Fitting a minibinder to a cell wall hydrolase

A surface that mixes oily side chains with charged ones poses a double problem: a binder must cover the first kind without cutting the second off from water or a polar partner. This site on a cell wall hydrolase was such a surface, with leucines and aromatic rings lying among acidic residues.

Target sequence: MRSFEWWLTCFSVAALLWFGDSMLPTLQRLDHTPVVIVGNGFDKLDQKDLDEAHVKLCSQRKPCRQLAEAVYFESRGEPILGQRAVAHTILNRVSAGRWPDTVSGVINYRCNFSYTCDGSRKQGYKEKDMHRQALMVAYEAIEGLSKDPTRGADHFIELNKVKDKPKWTRVYSKTVKIGNHTFYASR

The starting design was a helical minibinder of 67 residues: MPSFEEMSKKELEKYVELIAQIVAQDPEHMKKNPRARKYLKALLEEYEKKGGKKDNPSYKIIKEVLE

Computed backbone of the complex, before any changes:
Amino acid sequence: MRSFEWWLTCFSVAALLWFGDSMLPTLQRLDHTPVVIVGNGFDKLDQKDLDEAHVKLCSQRKPCRQLAEAVYFESRGEPILGQRAVAHTILNRVSAGRWPDTVSGVINYRCNFSYTCDGSRKQGYKEKDMHRQALMVAYEAIEGLSKDPTRGADHFIELNKVKDKPKWTRVYSKTVKIGNHTFYASR
Amino acid sequence: MPSFEEMSKKELEKYVELIAQIVAQDPEHMKKNPRARKYLKALLEEYEKKGGKKDNPSYKIIKEVLE
């Protein structure tokens, strides 16, 4: 049974039915009714269904698969916000006009992402759950559904892993640290 | 790219509800992000094309950030 079909059977629109006569669990409803978050605000099954849809949608688009590849190899051990940060950092380069203007071009540019040059790419995705999460994160970033948590960063580094900090860490502006990565804006 | 055209009406109705929940968490981001606006517009256009009802609260949440 496909997970997408399971979504349809689990989608009872219970929140929509309750919306007709009662306060909504959805924040910032435009009927100006005070919004109270009841329980977790969202059903975990609904979140899983959304995540699986985004994994599937990403898997069917080459630029999204390529962004997810970079997210996997650069951040599979990081919290989800850190994975989102890596995704948005790559997309910031795509739009900056100083790097290639495609995801593939940025990712493969001058071995800036070492996994493209050190043989890691050939080993595949040993952590399947982390690859699925990278696909979901990449999809939401590339379609603009997630906010850039890096304040426009185009560089990042795990400072704890380097003996000698690159000179650019002294020149570029540190914007935020998320997980083990420190993010920087070059302009 | 999987397009929204490949989704059935029932699938689109569920997806519109799920996306509306994301939109409701930060509608200002959705209003200001051109990629998000293009994505949401395409979603609602296919929903309407397949006969989705405009009185659906989830539709209205998304529609408002596009207006």

All structures and binding effects here were computed, and only experiments could confirm them. Each variant was built on the best design so far, called the template, and compared with it.

The first variant combined K14E, E17D, Q25M and Y39K. In the binder's first helix, Lys14 had grazed target Asp49, while Glu17 and Gln25 had no steady partners. Tyr39, in its third helix, had hydrogen-bonded to target Tyr139 and rested against Tyr139, Glu143 and Leu145. After these swaps, the binder showed a large loss in predicted affinity. It could not be placed reliably on the target. Losing Tyr39 was a plausible cause, but that swap was not isolated.

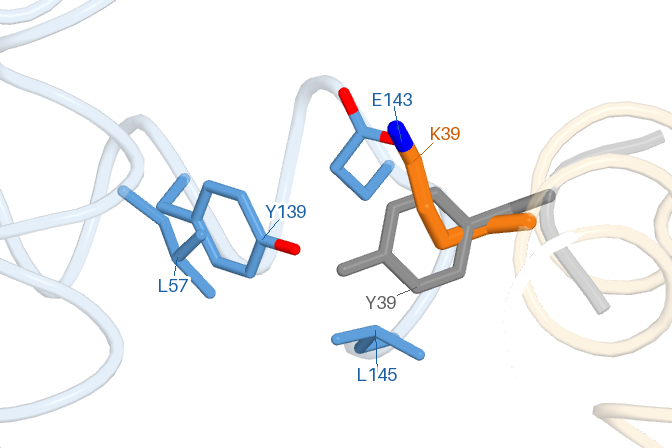
Y39K near target Tyr139, Glu143 and Leu145, with the old side chain gray, the new one orange and target residues blue. Here and below, any dashes link polar atoms that lie close in one sampled model; some don't hold up in repeat predictions, and the text doesn't count them.

Y15F removed the hydroxyl from a first-helix tyrosine that had touched and hydrogen-bonded to target His54. Carrying this swap, the binder was predicted to be far weaker than the template. No dependable pose emerged. Since the ring remained, the hydroxyl probably helped to position the helix.

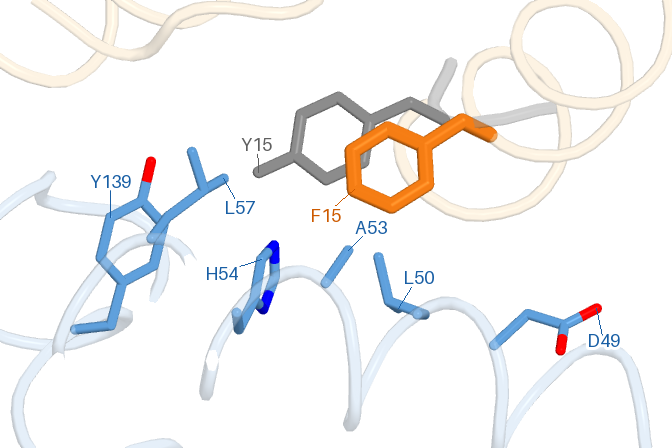
Y15F with target Leu50, Ala53, His54 and Leu57.

K14F put an aromatic ring in place of the lysine that had brushed target Asp49. The prediction was reduced binding. Phe14 lay against Asp49, and the binder shifted. A ring offers a carboxylate little, although that contact alone did not explain the loss.

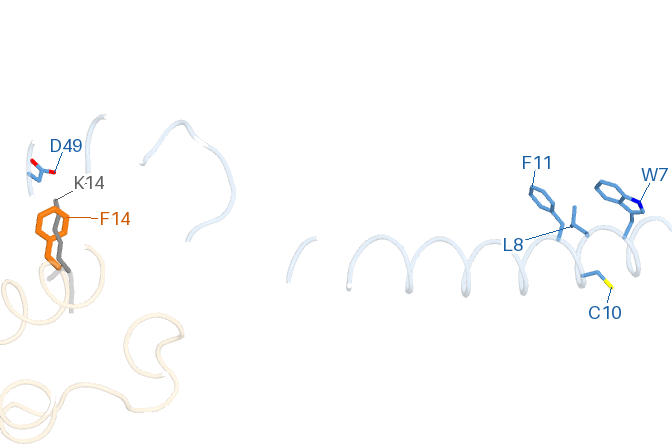
K14F with target Trp7, Phe11 and Asp49.

In the binder's second helix, H29L replaced a histidine that had hydrogen-bonded to the backbone of target Gly144 and leaned on Lys147. The variant was predicted to lose affinity. Leu29 still met Lys147 in a shifted pose, but its side chain could form no hydrogen bond, which probably accounted for the difference.

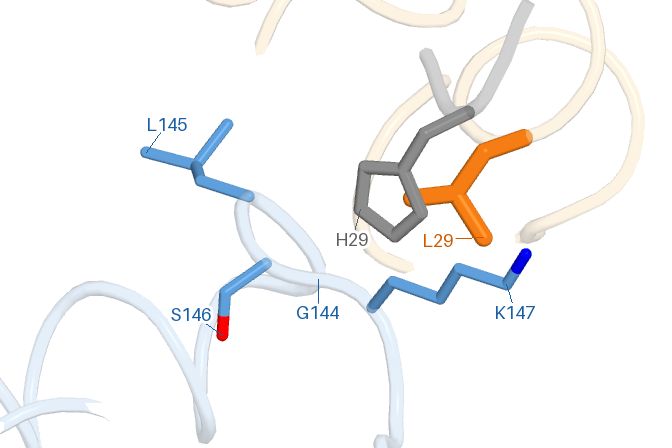
H29L beside the target loop from Gly144 to Lys147.

E17Y changed a first-helix glutamate that had no steady contact. After this swap, the binder showed a computed gain in affinity. Tyr17 settled against target Asp46. As the pose moved, binder Pro2 reached target Glu143, and binder Ala36 left target Gly144. Added contact, or one less negative charge near an acidic patch, may have helped. This variant became the template.

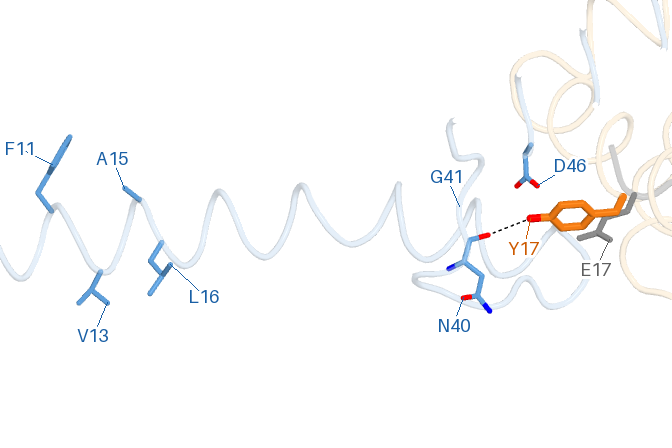
E17Y with target Asn40, Gly41 and Asp46.

A36V enlarged a third-helix alanine whose backbone had hydrogen-bonded to that of target Glu143. Carrying valine, the binder was expected to be much weaker than the template. Val36 touched target Gly144, the backbone bond disappeared, and binder Arg35 moved close to the likewise positive target Arg61. The branched side chain probably prevented the two backbones from approaching closely.

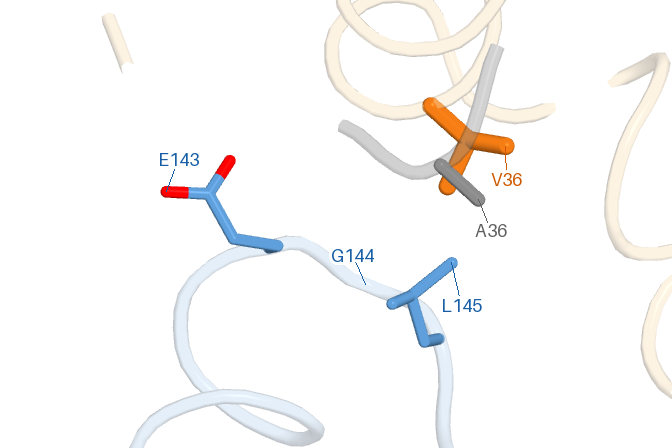
A36V beside target Glu143, Gly144 and Leu145.

I22Q introduced an amide where a first-helix isoleucine had rested on target Leu50. The prediction was enhanced binding. Gln22 kept that contact, while a change of pose brought binder Asn33 against target Gly144. Glutamine can pack through its methylene groups while offering a polar tip, which may have suited this position. The swap joined E17Y in the template.

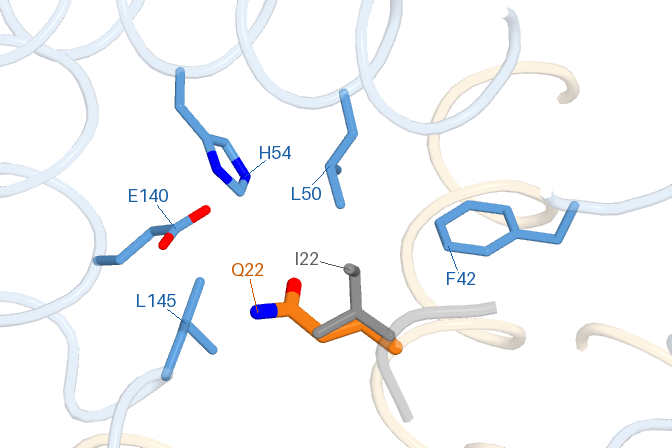
I22Q with target Leu50, His54 and Leu145.

E64A trimmed a fourth-helix glutamate that had no lasting contact with the target. The variant was predicted to keep about the template's affinity. Ala64 found no partner either, consistent with a position outside the interface, and the swap was not retained.

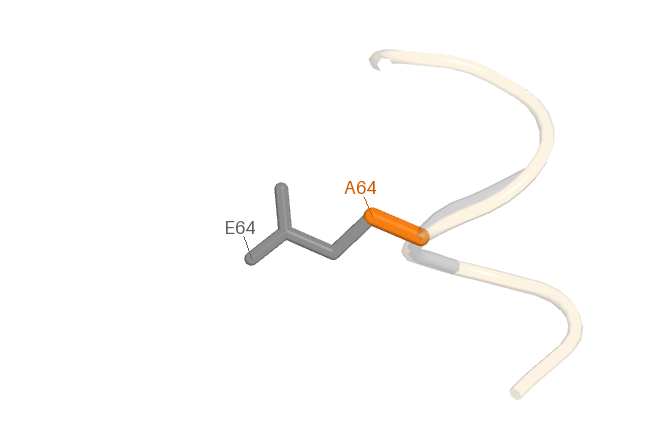
E64A, with the old binder laid onto the new pose and no target residue near enough to draw.

Y17Q replaced binder Tyr17, which by now was hydrogen-bonded to target Asp46. After the swap, modelled affinity was roughly level with the template's. Gln17 made no steady contact, so neither the ring nor its hydrogen bond seemed essential here. The earlier gain may have owed more to removing glutamate. Tyr17 stayed in the template.

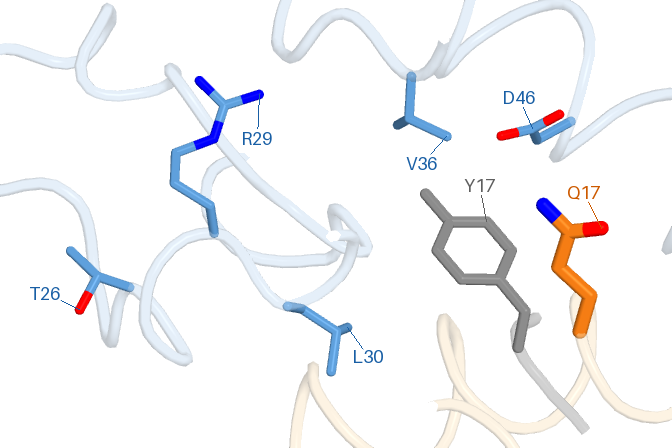
Y17Q with target Arg29, Val36 and Asp46.

The next variant combined P2N, M7Y, Q21I and Y39I. Binder loop residues Pro2 and Met7 had touched target Glu143 and Leu57, respectively. Binder Gln21 had met target Phe42, and binder Tyr39 had held its place against target Tyr139, Glu143 and Leu145. Carrying all four swaps, the binder was predicted to be far weaker. The pose changed, and none of the new residues made steady contact. Giving up several footholds together probably caused the loss, though their shares could not be separated.

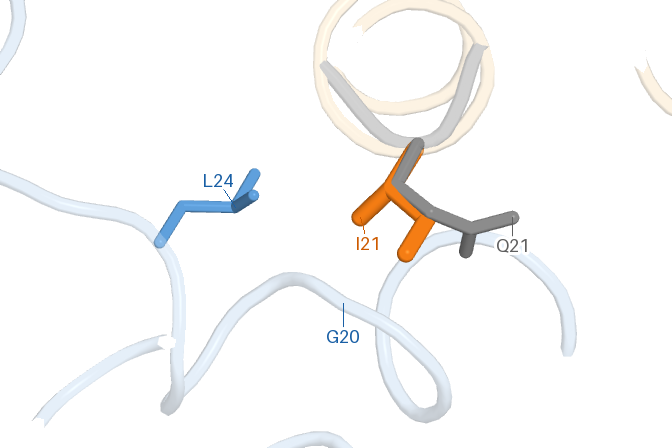
Q21I with target Gly20 and Leu24, the old binder laid onto the new pose.

E6K reversed the charge of a binder loop residue with no regular partner on the target. The prediction was essentially unchanged binding. The pose shifted, but Lys6 also stayed unengaged, suggesting that charge mattered little there. The template kept Glu6.

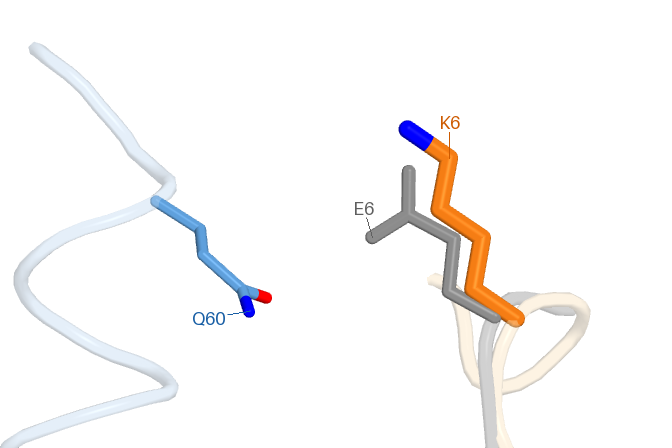
E6K near target Gln60.

K14E, Y39H, E45A and E67Q came together. In the template, Lys14 had formed a salt bridge with target Asp49, and Tyr39 had hydrogen-bonded to target Tyr139. Binder Glu45, in the third helix, and the terminal Glu67 had no steady contacts. The variant was predicted to gain affinity, and all four swaps were carried forward.

His39 preserved both the hydrogen bond and the packing against target Tyr139, Glu143 and Leu145, as another polar ring might. In the shifted pose, Glu14 lay against target Phe42 and Leu45. Binder Phe4 took over from Met7 at target Leu57, while binder Tyr15 and Tyr17 reached target Leu50 and Leu45, respectively. Binder Leu18 left target Asp46, and binder Gln21 left target Phe42. This turn toward hydrophobic contacts may have produced the gain, but no single swap could be credited.

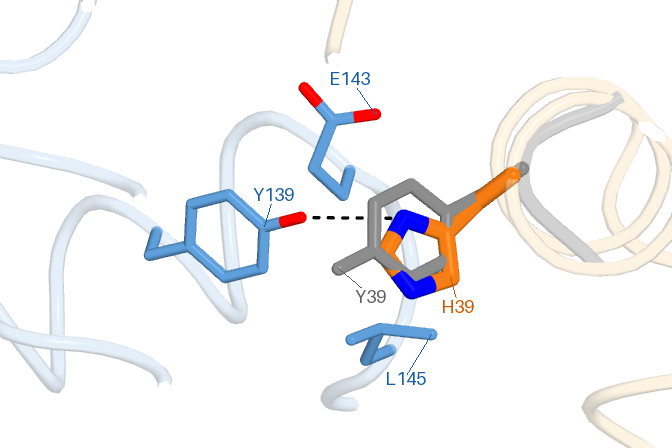
Y39H with target Tyr139, Glu143 and Leu145, the old binder laid onto the new pose.

Another variant joined F4W, Q22E, D26N and E64K. Binder Phe4 had covered target Leu57, and binder Gln22 had touched target Leu50 while hydrogen-bonding to the backbone of Leu145. Asp26, in a binder loop, had formed a salt bridge with target Lys147, whereas Glu64 had no partner. After these swaps, the binder showed a loss in computed affinity.

Trp4 only skimmed target Leu57 and Tyr139, and Asn26 scarcely reached Lys147. Glu22 kept Leu50 but lost the hydrogen bond, perhaps because a carboxylate cannot donate one. Binder Met7 returned to Leu57, and binder Arg35 bonded to the backbone of target Ile142, evidently without making up the difference. Any of the weakened contacts could have contributed.

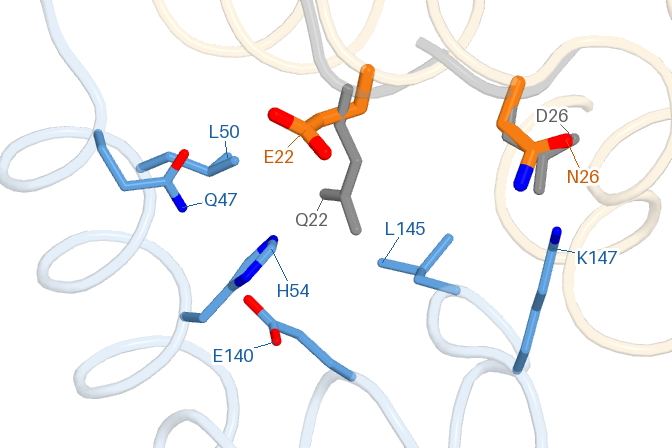
Q22E and D26N with target Leu50, Leu145 and Lys147.

E13F replaced a first-helix glutamate that had rested against target Phe42. Carrying it, the binder was expected to be little different from the template. Phe13 only grazed Phe42, so neighboring rings apparently did not guarantee useful packing. The swap was not kept.

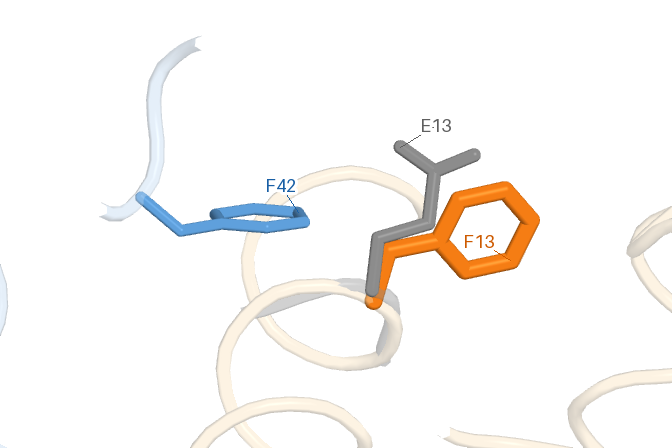
E13F beside target Phe42.

E14F, Q21K, N56D and E64A were tried together. Binder Glu14 had touched target Phe42 and Leu45, and binder Gln21 had touched target Ile37. The binder's loop residue Asn56, like Glu64, had no steady contact. The prediction was no appreciable effect on binding. Phe14 met target Asp49, and Lys21 formed salt bridges with target Asp43 and Asp46. Binder Tyr17 and Leu18 moved from target Leu45 to Asp46, and binder Tyr15 lost target Leu50. New polar contacts may have merely offset lost hydrophobic ones, and the template stood.

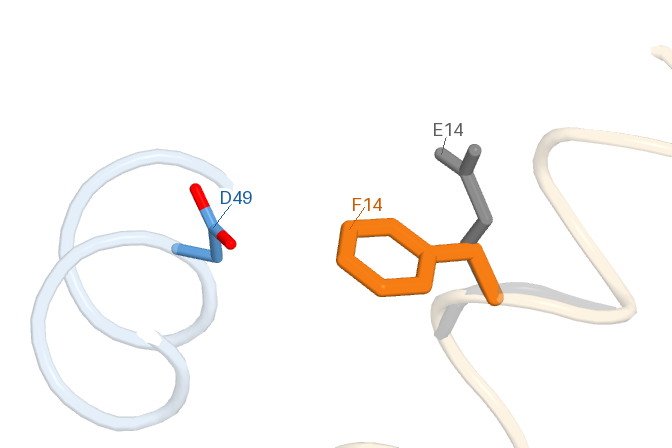
E14F near target Asp49, with the old binder laid onto the new pose.

P2L changed the proline near the binder's amino terminus that had lain against target Glu143. The variant was predicted to hold roughly the template's affinity. Leu2 had no steady partner, but binder Ser3 gained a hydrogen bond to target Gln60, possibly in compensation. Pro2 was retained.

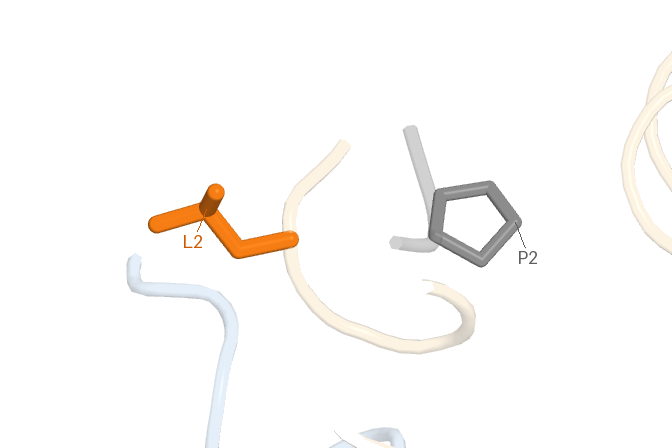
P2L, with the old binder laid onto the new pose and no target residue near enough to draw.

E13D shortened the binder glutamate lying against target Phe42 while preserving its charge. After this swap, computed affinity was about equal to the template's. Asp13 made only glancing contact with Phe42. Together with E13F, this suggested that the contact contributed little, and the template was unchanged.

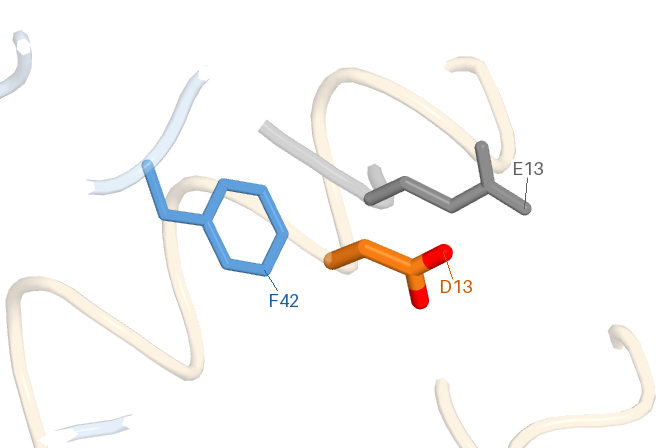
E13D beside target Phe42.

A24Y put a large ring on a first-helix position that had brushed target Arg29, Val35 and Ile37. Carrying it, the binder was predicted to be about as strong as the template. Tyr24 found no steady partner. In the altered pose, binder Tyr17 and Leu18 engaged target Asp46, while binder Glu14 and Tyr17 left target Leu45, and Tyr17 also left target Phe42. These exchanges seemed to balance, and the swap was not adopted.

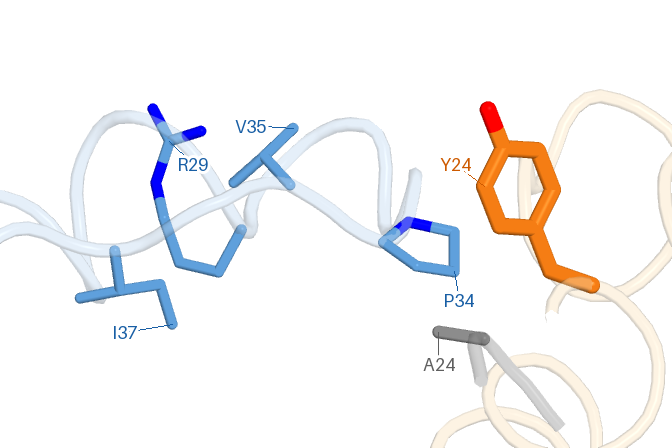
A24Y with target Arg29, Pro34, Val35 and Ile37.

The best design overall carried K14E, E17Y, I22Q, Y39H, E45A and E67Q. Its interface was modelled with confidence, and it was predicted to bind far better than the starting design.

Final sequence: MPSFEEMSKKELEEYVYLIAQQVAQDPEHMKKNPRARKHLKALLAEYEKKGGKKDNPSYKIIKEVLQ

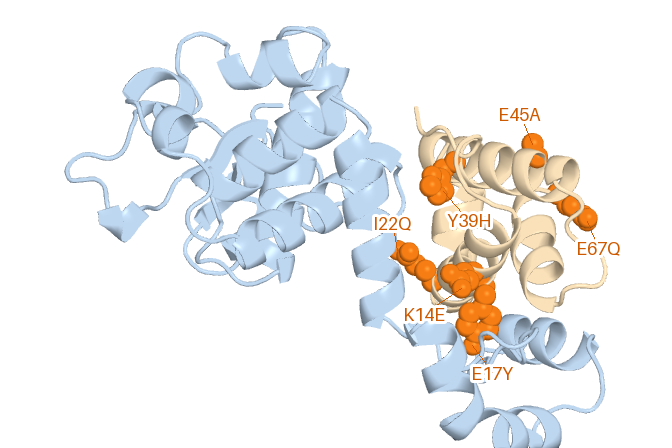
The whole final complex, with the target pale blue, the binder pale orange and side chains that differ from the start as orange spheres.

Taken together, the predictions favored a binder that set well-placed hydrogen bonds among hydrophobic contacts. Along the target stretch from Tyr139 to Lys147, they favored histidine at binder position 29, a small alanine at 36, and a hydrogen-bonding ring, tyrosine or histidine, at 39. Glutamine was preferred to isoleucine at 22, where it ultimately linked target Leu50 and the backbone of Leu145. Binder Asp26 paired with target Lys147, although its value was never tested alone.

Across the rest of the site, binder Tyr15 lay against target Leu50, Ala53, His54 and Leu57, and predicted binding depended heavily on its hydroxyl. Binder Phe4 and Leu18 covered target leucines, while positions 14 and 17 met target Phe42 and Leu45. An uncharged residue, tyrosine or glutamine, served at 17.

The predictions argued against nonpolar replacements for binder Tyr15 or His29, added bulk at 36, and combinations that gave up several established contacts. The swaps tried at binder positions 6, 13 and 24, and alanine alone at 64, made little predicted difference.